How can a small helical protein cover a patch of oily and aromatic side chains while also accommodating the charges around it? That is the problem posed by this site on a Helicobacter DUF1937 domain-containing protein, where helices and loops bring both kinds of chemistry together.

Target sequence: MSKQVLVYICSPYKAIFDTLAQNTDVRRELVLSNAYAIAINYSRNAIEKVKEQSTSEVNYIAFSPVLYFKDIAPSYNPFSPSCLKEEERILEECLEILKRCDVVFVVESPYTHKSKGIQKELDLARSLGKKVIFEREGQSILPTIKDVSNYKEWLKINGFSHKN

Starting binder: SSFFSLPTSDMKEELKRLVDFAFEEGESTESLRLLLNYLEAYAEFYRRRGDPRARAFDFAVRRVRSRLRRR

Structure prediction before any mutation:
């Protein structure tokens, strides 16, 4: 029987929105869509990277607070004041899951050190003596060689292409 | 260590292809602005770390900025 290792994914979310919102020449809904897609992409890539480390002896199980947040609060808008209470509640739920995880994996990105949410997650992990792994090789924004067949789809899925 | 990212020269070419594709598809000013912001964030990120990949992103940033000025 393989050992089960629970991995908590620390990846940016609100920090991406805050950074991109500085561009006042872009409609807010497009900023939201783009930041959201980037956040989901970081989380999915991190989950894939973590799961790929599994062996016959160790099975890695990844939890993404970003994907969890997406599923239970699909109409969440971080720019809306009415969502602050819900955001706090969901963060508390994610921190409870972090307490039960064996390892914390931190996505390397331009936004990571700017994230207050990640700082709270890391503070808790440190106080509990959790093993923390920082991603050494950041995910490229480029399609992988396997996925280069469709730059159009990549731009659209990641929120860089908007059509009516 | 394991390499999951492209070498700097390959990354420059891949970023060029991505940017050229966005230009050829006629992506809106807003879409190009969002792409620019993303490329700028990575350029600065790698620059602060002394990572040579910063140059690949700098090149892509200049190309998108140039296109936006022509609009």
């Amino acid at each position: 029987m393989s050992k089960q290792v629970l991995v908590y994914i620390c990846s940016p979310y609100k920090a991406i929105f805050d950074t991109l919102a500085q561009n006042t020449d872009v409609r807010r809904e497009l900023v939201l869509s783009n930041a959201y897609a980037i956040a989901i992409n970081y989380s999915r890539n991190a989950i894939e990277k973590v799961k790929e480390q599994s062996t016959s002896e160790v099975n890695y199980i990844a939890f993404s607070p970003v994907l969890y947040f997406k599923d239970i609060a699909p109409s969440y808008n971080p720019f809306s004041p009415s969502c602050l209470k819900e955001e706090e509640r969901i963060l508390e739920e994610c921190l409870e899951i972090l307490k039960r995880c064996d390892v914390v994996f931190v996505v390397e990105s331009p936004y990571t050190h700017k994230s207050k949410g990640i700082q709270k997650e890391l503070d808790l992990a440190r106080s509990l003596g959790k093993k923390v792994i920082f991603e050494r090789e950041g995910q490229s924004i480029l399609p992988t060689i396997k996925d280069v067949s469709n730059y159009k789809e990549w731009l659209k899925i990641n929120g860089f292409s908007h059509k009516n | 260590s394991s390499f999951f990212s492209l070498p700097t020269s390959d990354m420059k070419e891949e970023l060029k292809r991505l940017v050229d594709f966005a230009f050829e598809e006629g992506e809106s000013t807003e879409s190009l602005r969002l792409l620019l912001n993303y490329l700028e964030a990575y350029a600065e990120f790698y620059r602060r770390r002394g990572d040579p990949r910063a140059r690949a992103f700098d090149f892509a940033v200049r190309r998108v900025r140039s296109r936006l000025r022509r609009r």

All structures and outcomes here come from prediction, not from measurement. Each trial mutates the current lead, initially the starting binder, and is compared with it. Residues belong to the binder unless assigned to the target.

What do M11Y, F21L and R33T do together? The ranking is essentially unchanged, so the starting binder stays. In helix 1, Tyr11 reaches target Leu142, while Leu21 keeps target Tyr151 and Lys152 but trades Leu155 for Val148. Thr33 still meets target Val26. Position 21 apparently need not be aromatic.

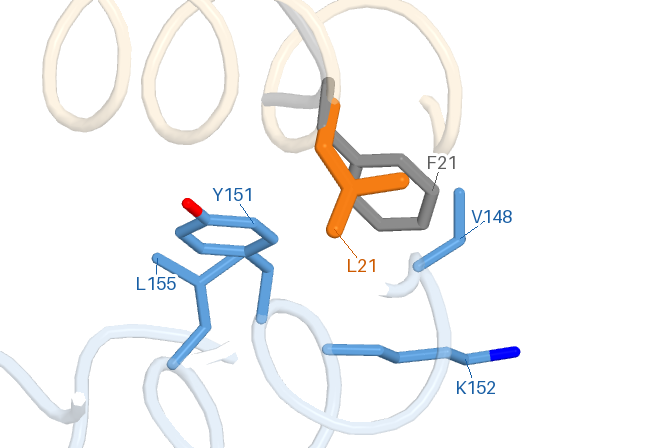
F21L beside target Val148, Tyr151, Lys152 and Leu155, with the old side chain gray, the new one orange and target residues blue. Each close-up shows one of several predicted models, with close polar atoms joined by dashes; the text follows the consensus of the predictions, so the two can differ.

How does the binder fare with L15A, E30G and Y38L? It ranks far lower, with no reliable placement on the target. In helix 2, Glu30 forms a salt bridge with target Arg27, and Tyr38 rests against target Ile38, Ile141 and Phe160. Shrinking both plausibly costs more than trimming Leu15, which has no steady partner.

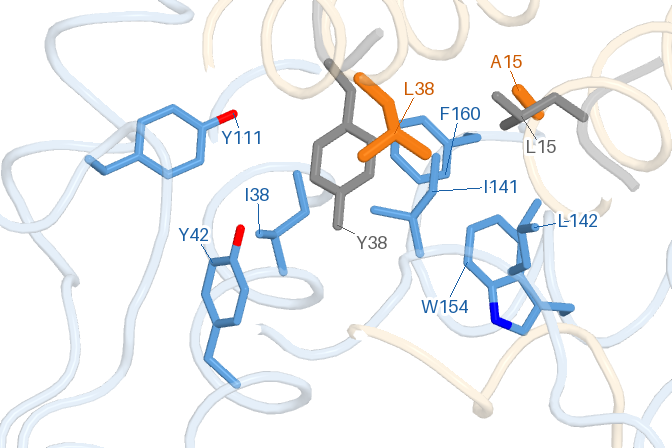
Y38L and L15A laid onto the earlier pose, near target Ile38, Ile141, Leu142 and Phe160.

What follows from R17G, S31A and L35K? The prediction is a draw, and the current lead stands. Gly17 gives up target Tyr151, Ala31 cannot hydrogen-bond to the backbone of target Phe160, and Lys35 moves from that residue to target Ile145. The binder shifts, and new contacts, including Glu14 with target Ser140, may compensate.

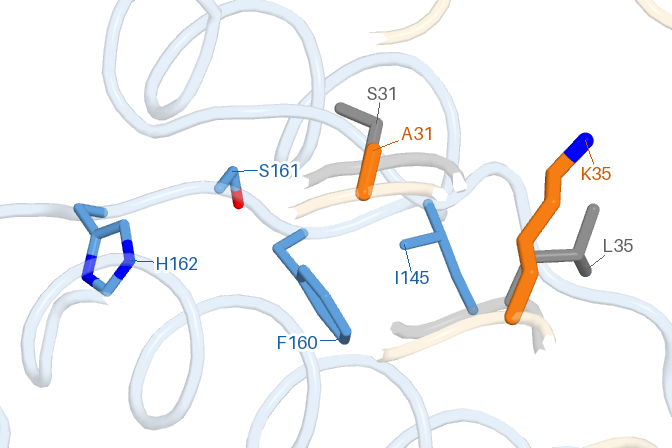
S31A and L35K with target Ile145, Phe160, Ser161 and His162.

Where do E30L, L35I and F45Y leave the design? They are computed to be unfavorable. Ile35 adds target Leu155, and the Tyr45 hydroxyl bonds to target Glu108. Leu30 keeps its nonpolar neighbors but cannot pair with target Arg27, a loss that may outweigh those gains.

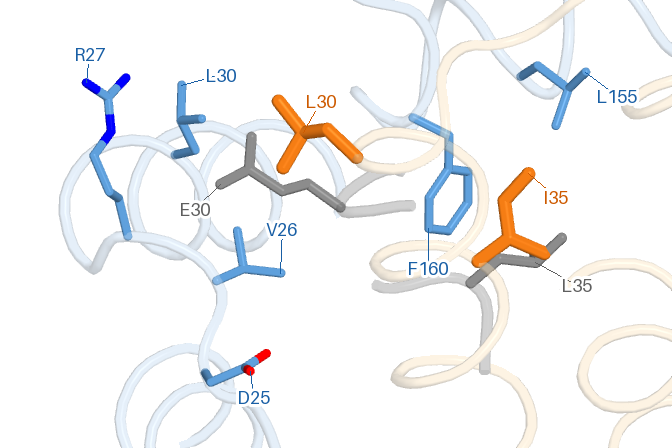
E30L and L35I near target Val26, Arg27, Leu155 and Phe160.

What is the effect of F4V with S31R? The pair is predicted to stabilize the complex and is carried into the current lead. Where Ser31 bonds to the backbone of target Phe160, Arg31 lies along target Leu30, Phe160, Ser161 and His162, hydrogen-bonding to His162 and the Gly159 backbone. Its long stem and polar tip seem suited to this loop. Val4 only grazes target Glu137, making arginine the likelier contributor, though it is not tested alone.

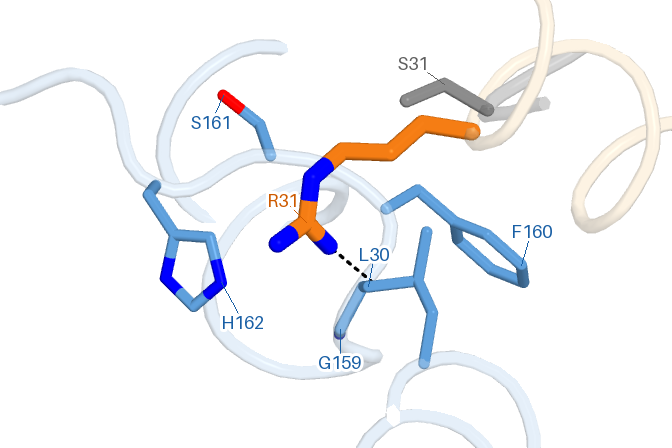
S31R with target Leu30 and the loop from Gly159 to His162.

How do E30L and R53K compare with this design? They rank lower. Leu30 again forfeits the salt bridge to target Arg27. In helix 3, Lys53 keeps arginine's charge but loses its hydrogen bond to the backbone of target Glu137. Either polar loss could matter.

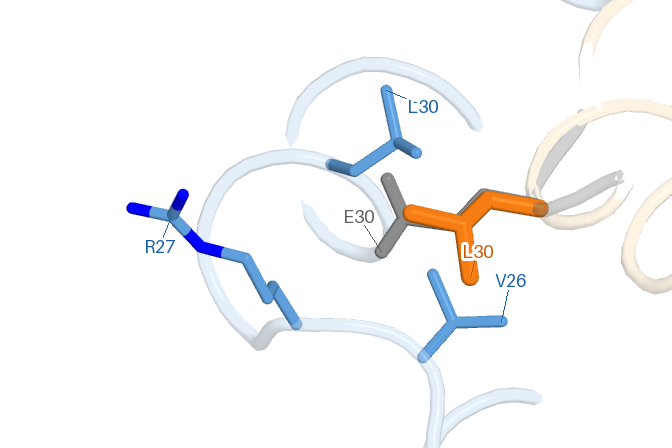
E30L with target Val26, Arg27 and Leu30.

What happens with L18V, Y42L and F57D? The combination is computed to be highly unfavorable, and the binding position becomes uncertain. Leu18 normally nestles among target Tyr151, Trp154 and Leu155; Tyr42 hydrogen-bonds to the target's own Tyr42; Phe57 covers target Ile141. Shorter side chains, and a charge beside isoleucine, probably weaken several patches at once.

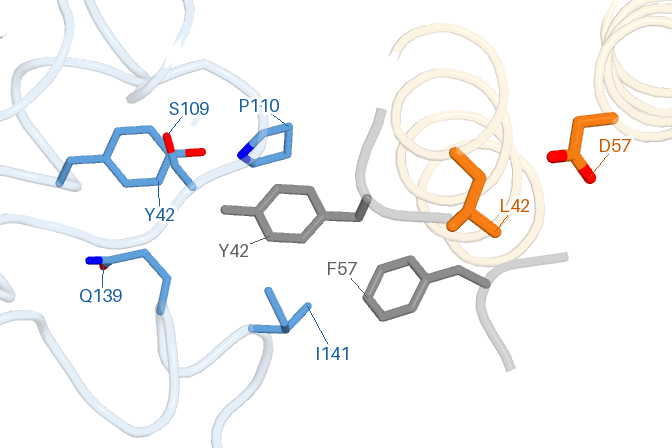
Y42L and F57D laid onto the earlier pose, near target Tyr42, Pro110 and Ile141.

What do S2R, E25D and A41D bring? This variant ranks higher, and all three mutations join the current lead. Arg2 hydrogen-bonds to target Asn45 and pairs with target Glu48, while Ser1 and Phe3 settle onto the same target helix. Asp41 retains alanine's contacts with target Pro110 and Tyr111 and adds a hydrogen bond to the latter. Asp25 preserves a backbone bond to target Lys163. Both the attached tail and the added bond could explain the gain.

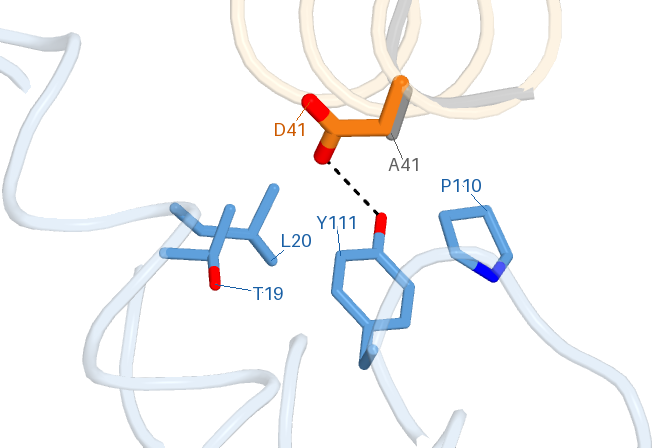
A41D with target Thr19, Leu20, Pro110 and Tyr111.

What comes of E27K, Y38I and Y42F? They are predicted to destabilize the complex severely, leaving no dependable arrangement. Lys27 reverses the charge of a loop residue bonded to target Ser161, Ile38 removes the ring beside target Trp154 and Phe160, and Phe42 lacks the hydroxyl for bonding to target Tyr42. Their separate costs are unknown.

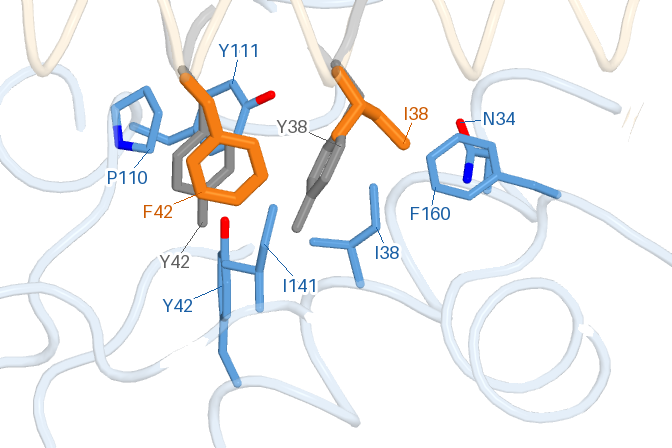
Y38I and Y42F laid onto the earlier pose, near target Ile38, Tyr42, Pro110 and Phe160.

How does the set E30Y, R33M and R49F perform? It ranks much lower, and the model cannot dock it with confidence. The original helix 2 residues form salt bridges with target Arg27, Asp25 and Glu108, respectively. All the replacements are neutral, suggesting that nonpolar bulk is a poor substitute for matched charges.

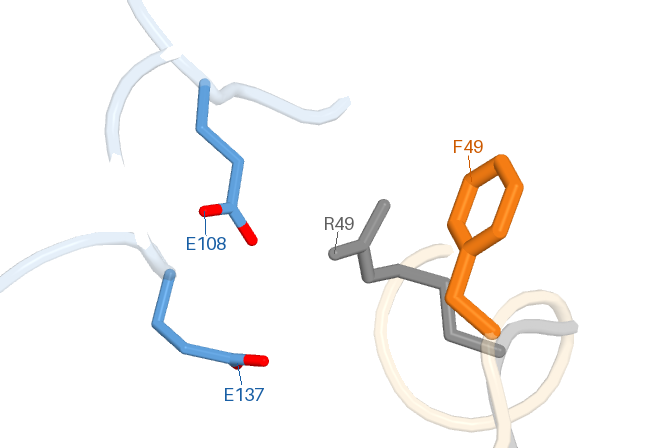
R49F laid onto the earlier pose, with target Glu108 and Glu137.

What results from L35F, Y38E and F45Y? A large destabilization is predicted. Phe35 loses leucine's hold on target Phe160, and Glu38 keeps target Ile38 but loses Trp154 and Phe160. A carboxylate probably fits this oily patch badly. Tyr45 again bonds to target Glu108, but the binder shifts and its tail loses contacts.

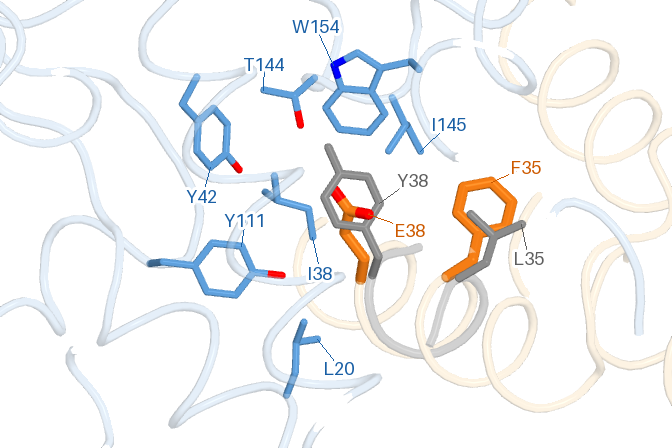
Y38E and L35F near target Ile38, Tyr42, Ile145 and Trp154.

What about L18W with Y38F? The pair ranks below the current lead. Trp18 spreads onto target Leu142, Pro143 and Ile145 but leaves Leu155. Phe38 remains against target Ile38 and Phe160, exchanging Trp154 for Tyr111. Contacts elsewhere rearrange too, so tryptophan's bulk, the missing hydroxyl or both may disturb the fit.

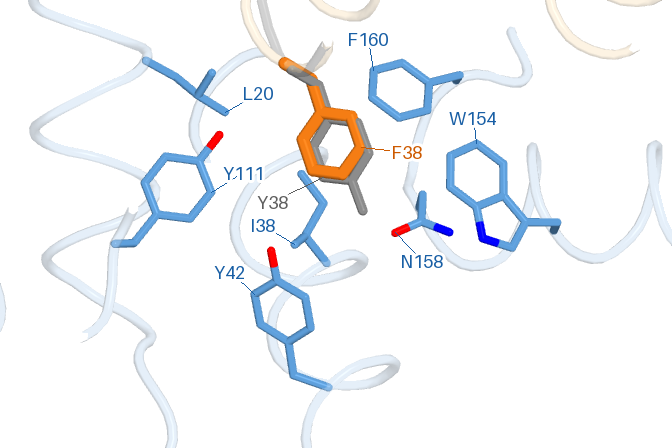
Y38F with target Ile38, Tyr111, Trp154 and Phe160.

How do F3L and D41P affect the complex? They are computed to be strongly unfavorable. Phe3 lies across target Asn45, Glu48, Lys49 and Glu52, whereas Leu3 finds no lasting partner. Pro41 keeps target Pro110 but loses the bond to Tyr111, and proline may also distort helix 2.

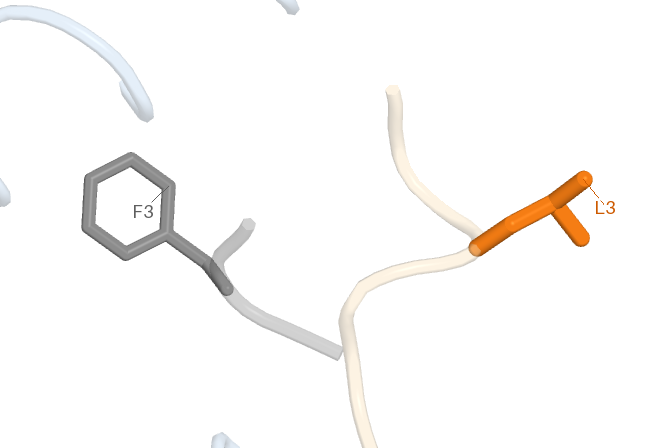
F3L with the old binder laid onto the new pose and no target residue close enough to be drawn.

Where does the design land with L18E and L34E? It ranks far lower, with no trustworthy binding geometry. Leu34 sits among target Val26, Leu30, Val31, Asn34 and Phe160, and Leu18 against target Tyr151, Trp154 and Leu155. Burying acids in these largely nonpolar sites would mean shedding water without gaining a countercharge, a likely cause.

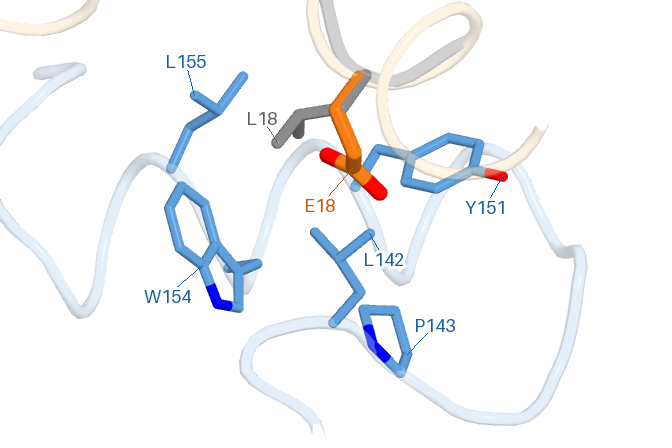
L18E laid onto the earlier pose, near target Tyr151, Trp154 and Leu155.

What do D25E and N37D change? They are predicted to destabilize the complex greatly. Restoring Glu25 comes with loss of the backbone bonds from positions 25 and 26 to target Lys163, while Asp37 turns a glancing contact with target Asn23 into a hydrogen bond. Since Glu25 bonds to target Lys163 in an earlier design, the contacts do not readily explain so large a drop.

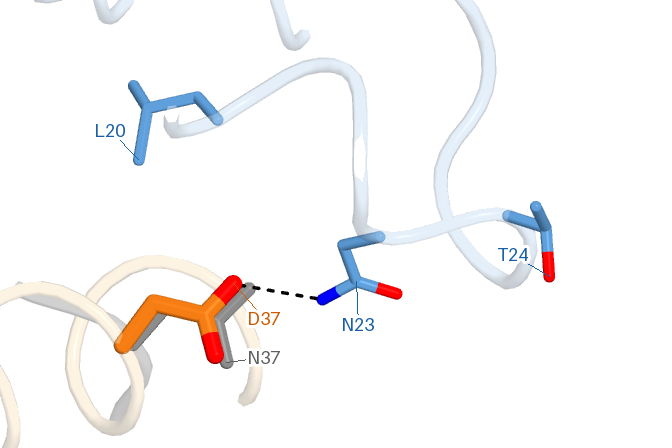
N37D with target Leu20, Asn23 and Thr24.

How does E30R combine with L34F? The result is computed to be very unfavorable. Arg30 replaces the salt bridge to target Arg27 with a like charge, and Phe34 keeps most of leucine's neighbors but loses target Val31. Repulsion and crowding could both contribute, and tail contacts vanish as well.

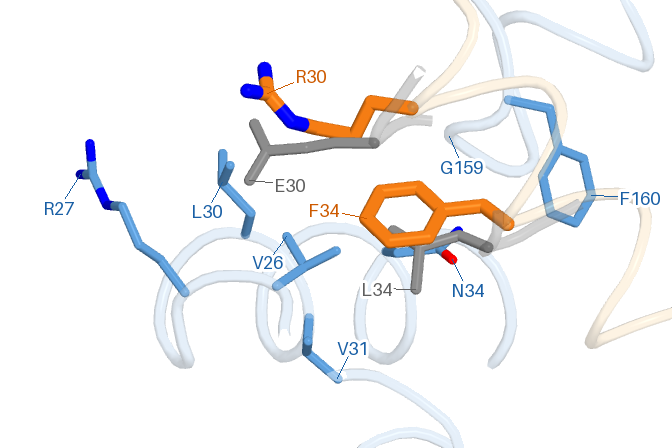
L34F and E30R near target Val26, Arg27, Val31 and Phe160.

What is the outcome of L15I, R31K and L35V? Their ranking is much lower. Ile15 only brushes target Leu142, which leucine contacts steadily, and Val35 loses target Phe160. Lys31 keeps none of arginine's contacts around target Gly159 and His162, and the binder shifts. Positive charge alone seems insufficient there.

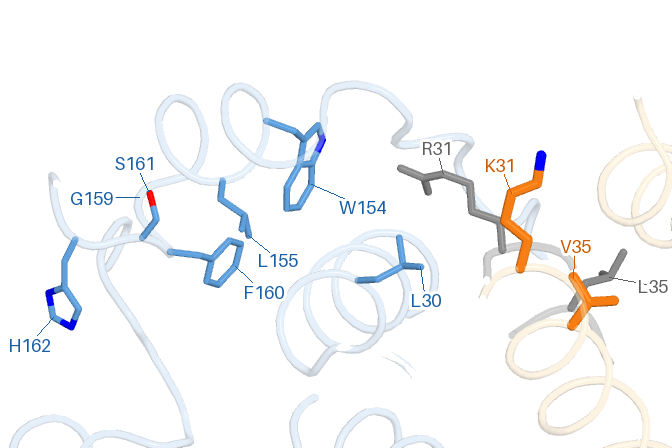
R31K and L35V near target Leu155, Gly159, Phe160 and His162.

How do S1F, A22G and E30F work out? Together they are predicted to destabilize the complex. Phe1 loses serine's hydrogen bond to target Glu52, and Gly22 retains little of alanine's contact with target Leu155. Phe30 lies against target Val26 and Leu30 but, like leucine before it, offers Arg27 no opposite charge.

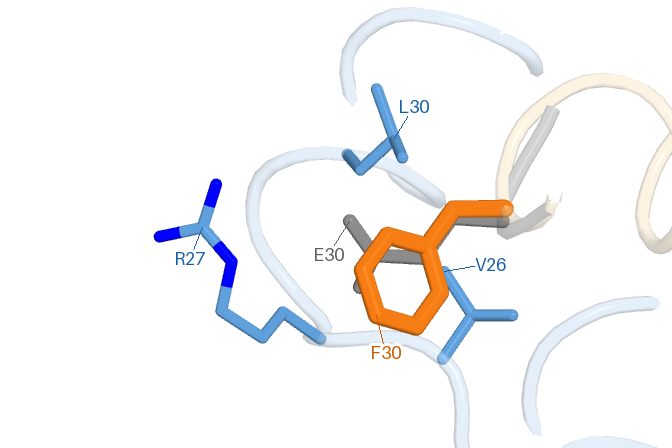
E30F with target Val26, Arg27 and Leu30.

What do E14Q, R17Y and Y42W amount to? The ranking hardly moves, so they are not kept. Gln14 loses the hydrogen bond to target Tyr151, while Tyr17 takes over arginine's contact with that ring. Trp42 still bonds to target Tyr42 and adds target Ser109, Gly138 and Ile141, suggesting that another hydrogen-bonding aromatic can serve.

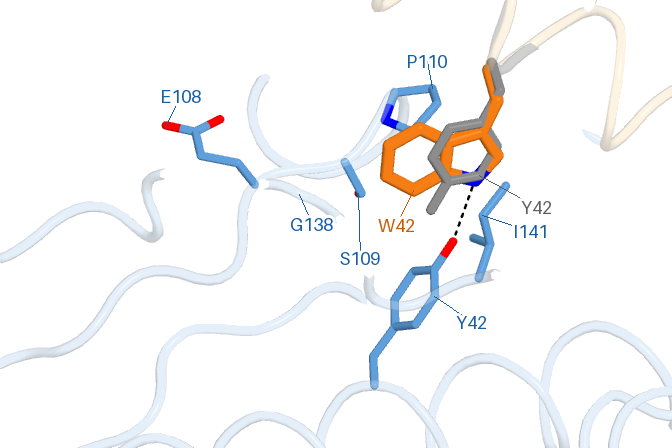
Y42W with target Tyr42, Ser109, Pro110, Gly138 and Ile141.

The best design overall carries S2R, F4V, E25D, S31R and A41D. It ranks higher than the start and has a confidently predicted interface, though actual binding is unknown.

Final binder: SRFVSLPTSDMKEELKRLVDFAFEDGESTERLRLLLNYLEDYAEFYRRRGDPRARAFDFAVRRVRSRLRRR

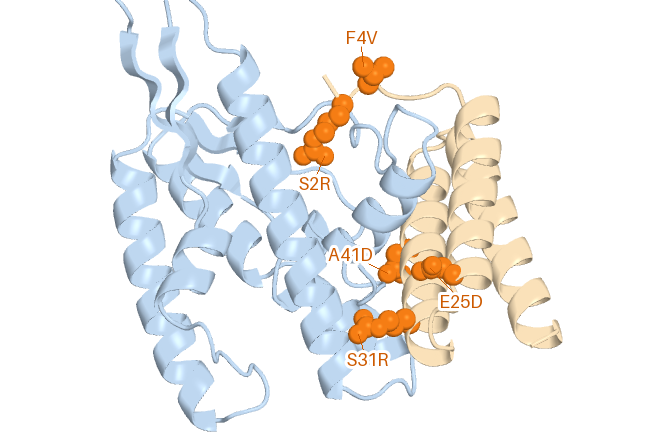
The final complex, with the target pale blue, the binder pale orange and side chains that differ from the start as orange spheres.

What does this target want from a binder? Because mutations come in groups, individual preferences remain inferences. The predictions favor a hydrophobic center: Leu18 and a nonpolar residue at 21 against the target helix bearing Tyr151, with Leu34, Leu35 and Tyr38 around target Phe160. Position 42 appears to suit an aromatic that can hydrogen-bond to target Tyr42.

Around that center, they favor matched polar partners: Glu30 for target Arg27, Arg31 for the loop at target Gly159 and His162, Asp41 for target Tyr111, and Arg49 for target Glu108. Arg2 and Phe3 attach the tail near target Glu48, while positions 14 and 17 look more tolerant. The predictions disfavor acids at 18, 34 or 38, smaller side chains at 18 or 38, proline at 41, and loss of the negative charge at 30.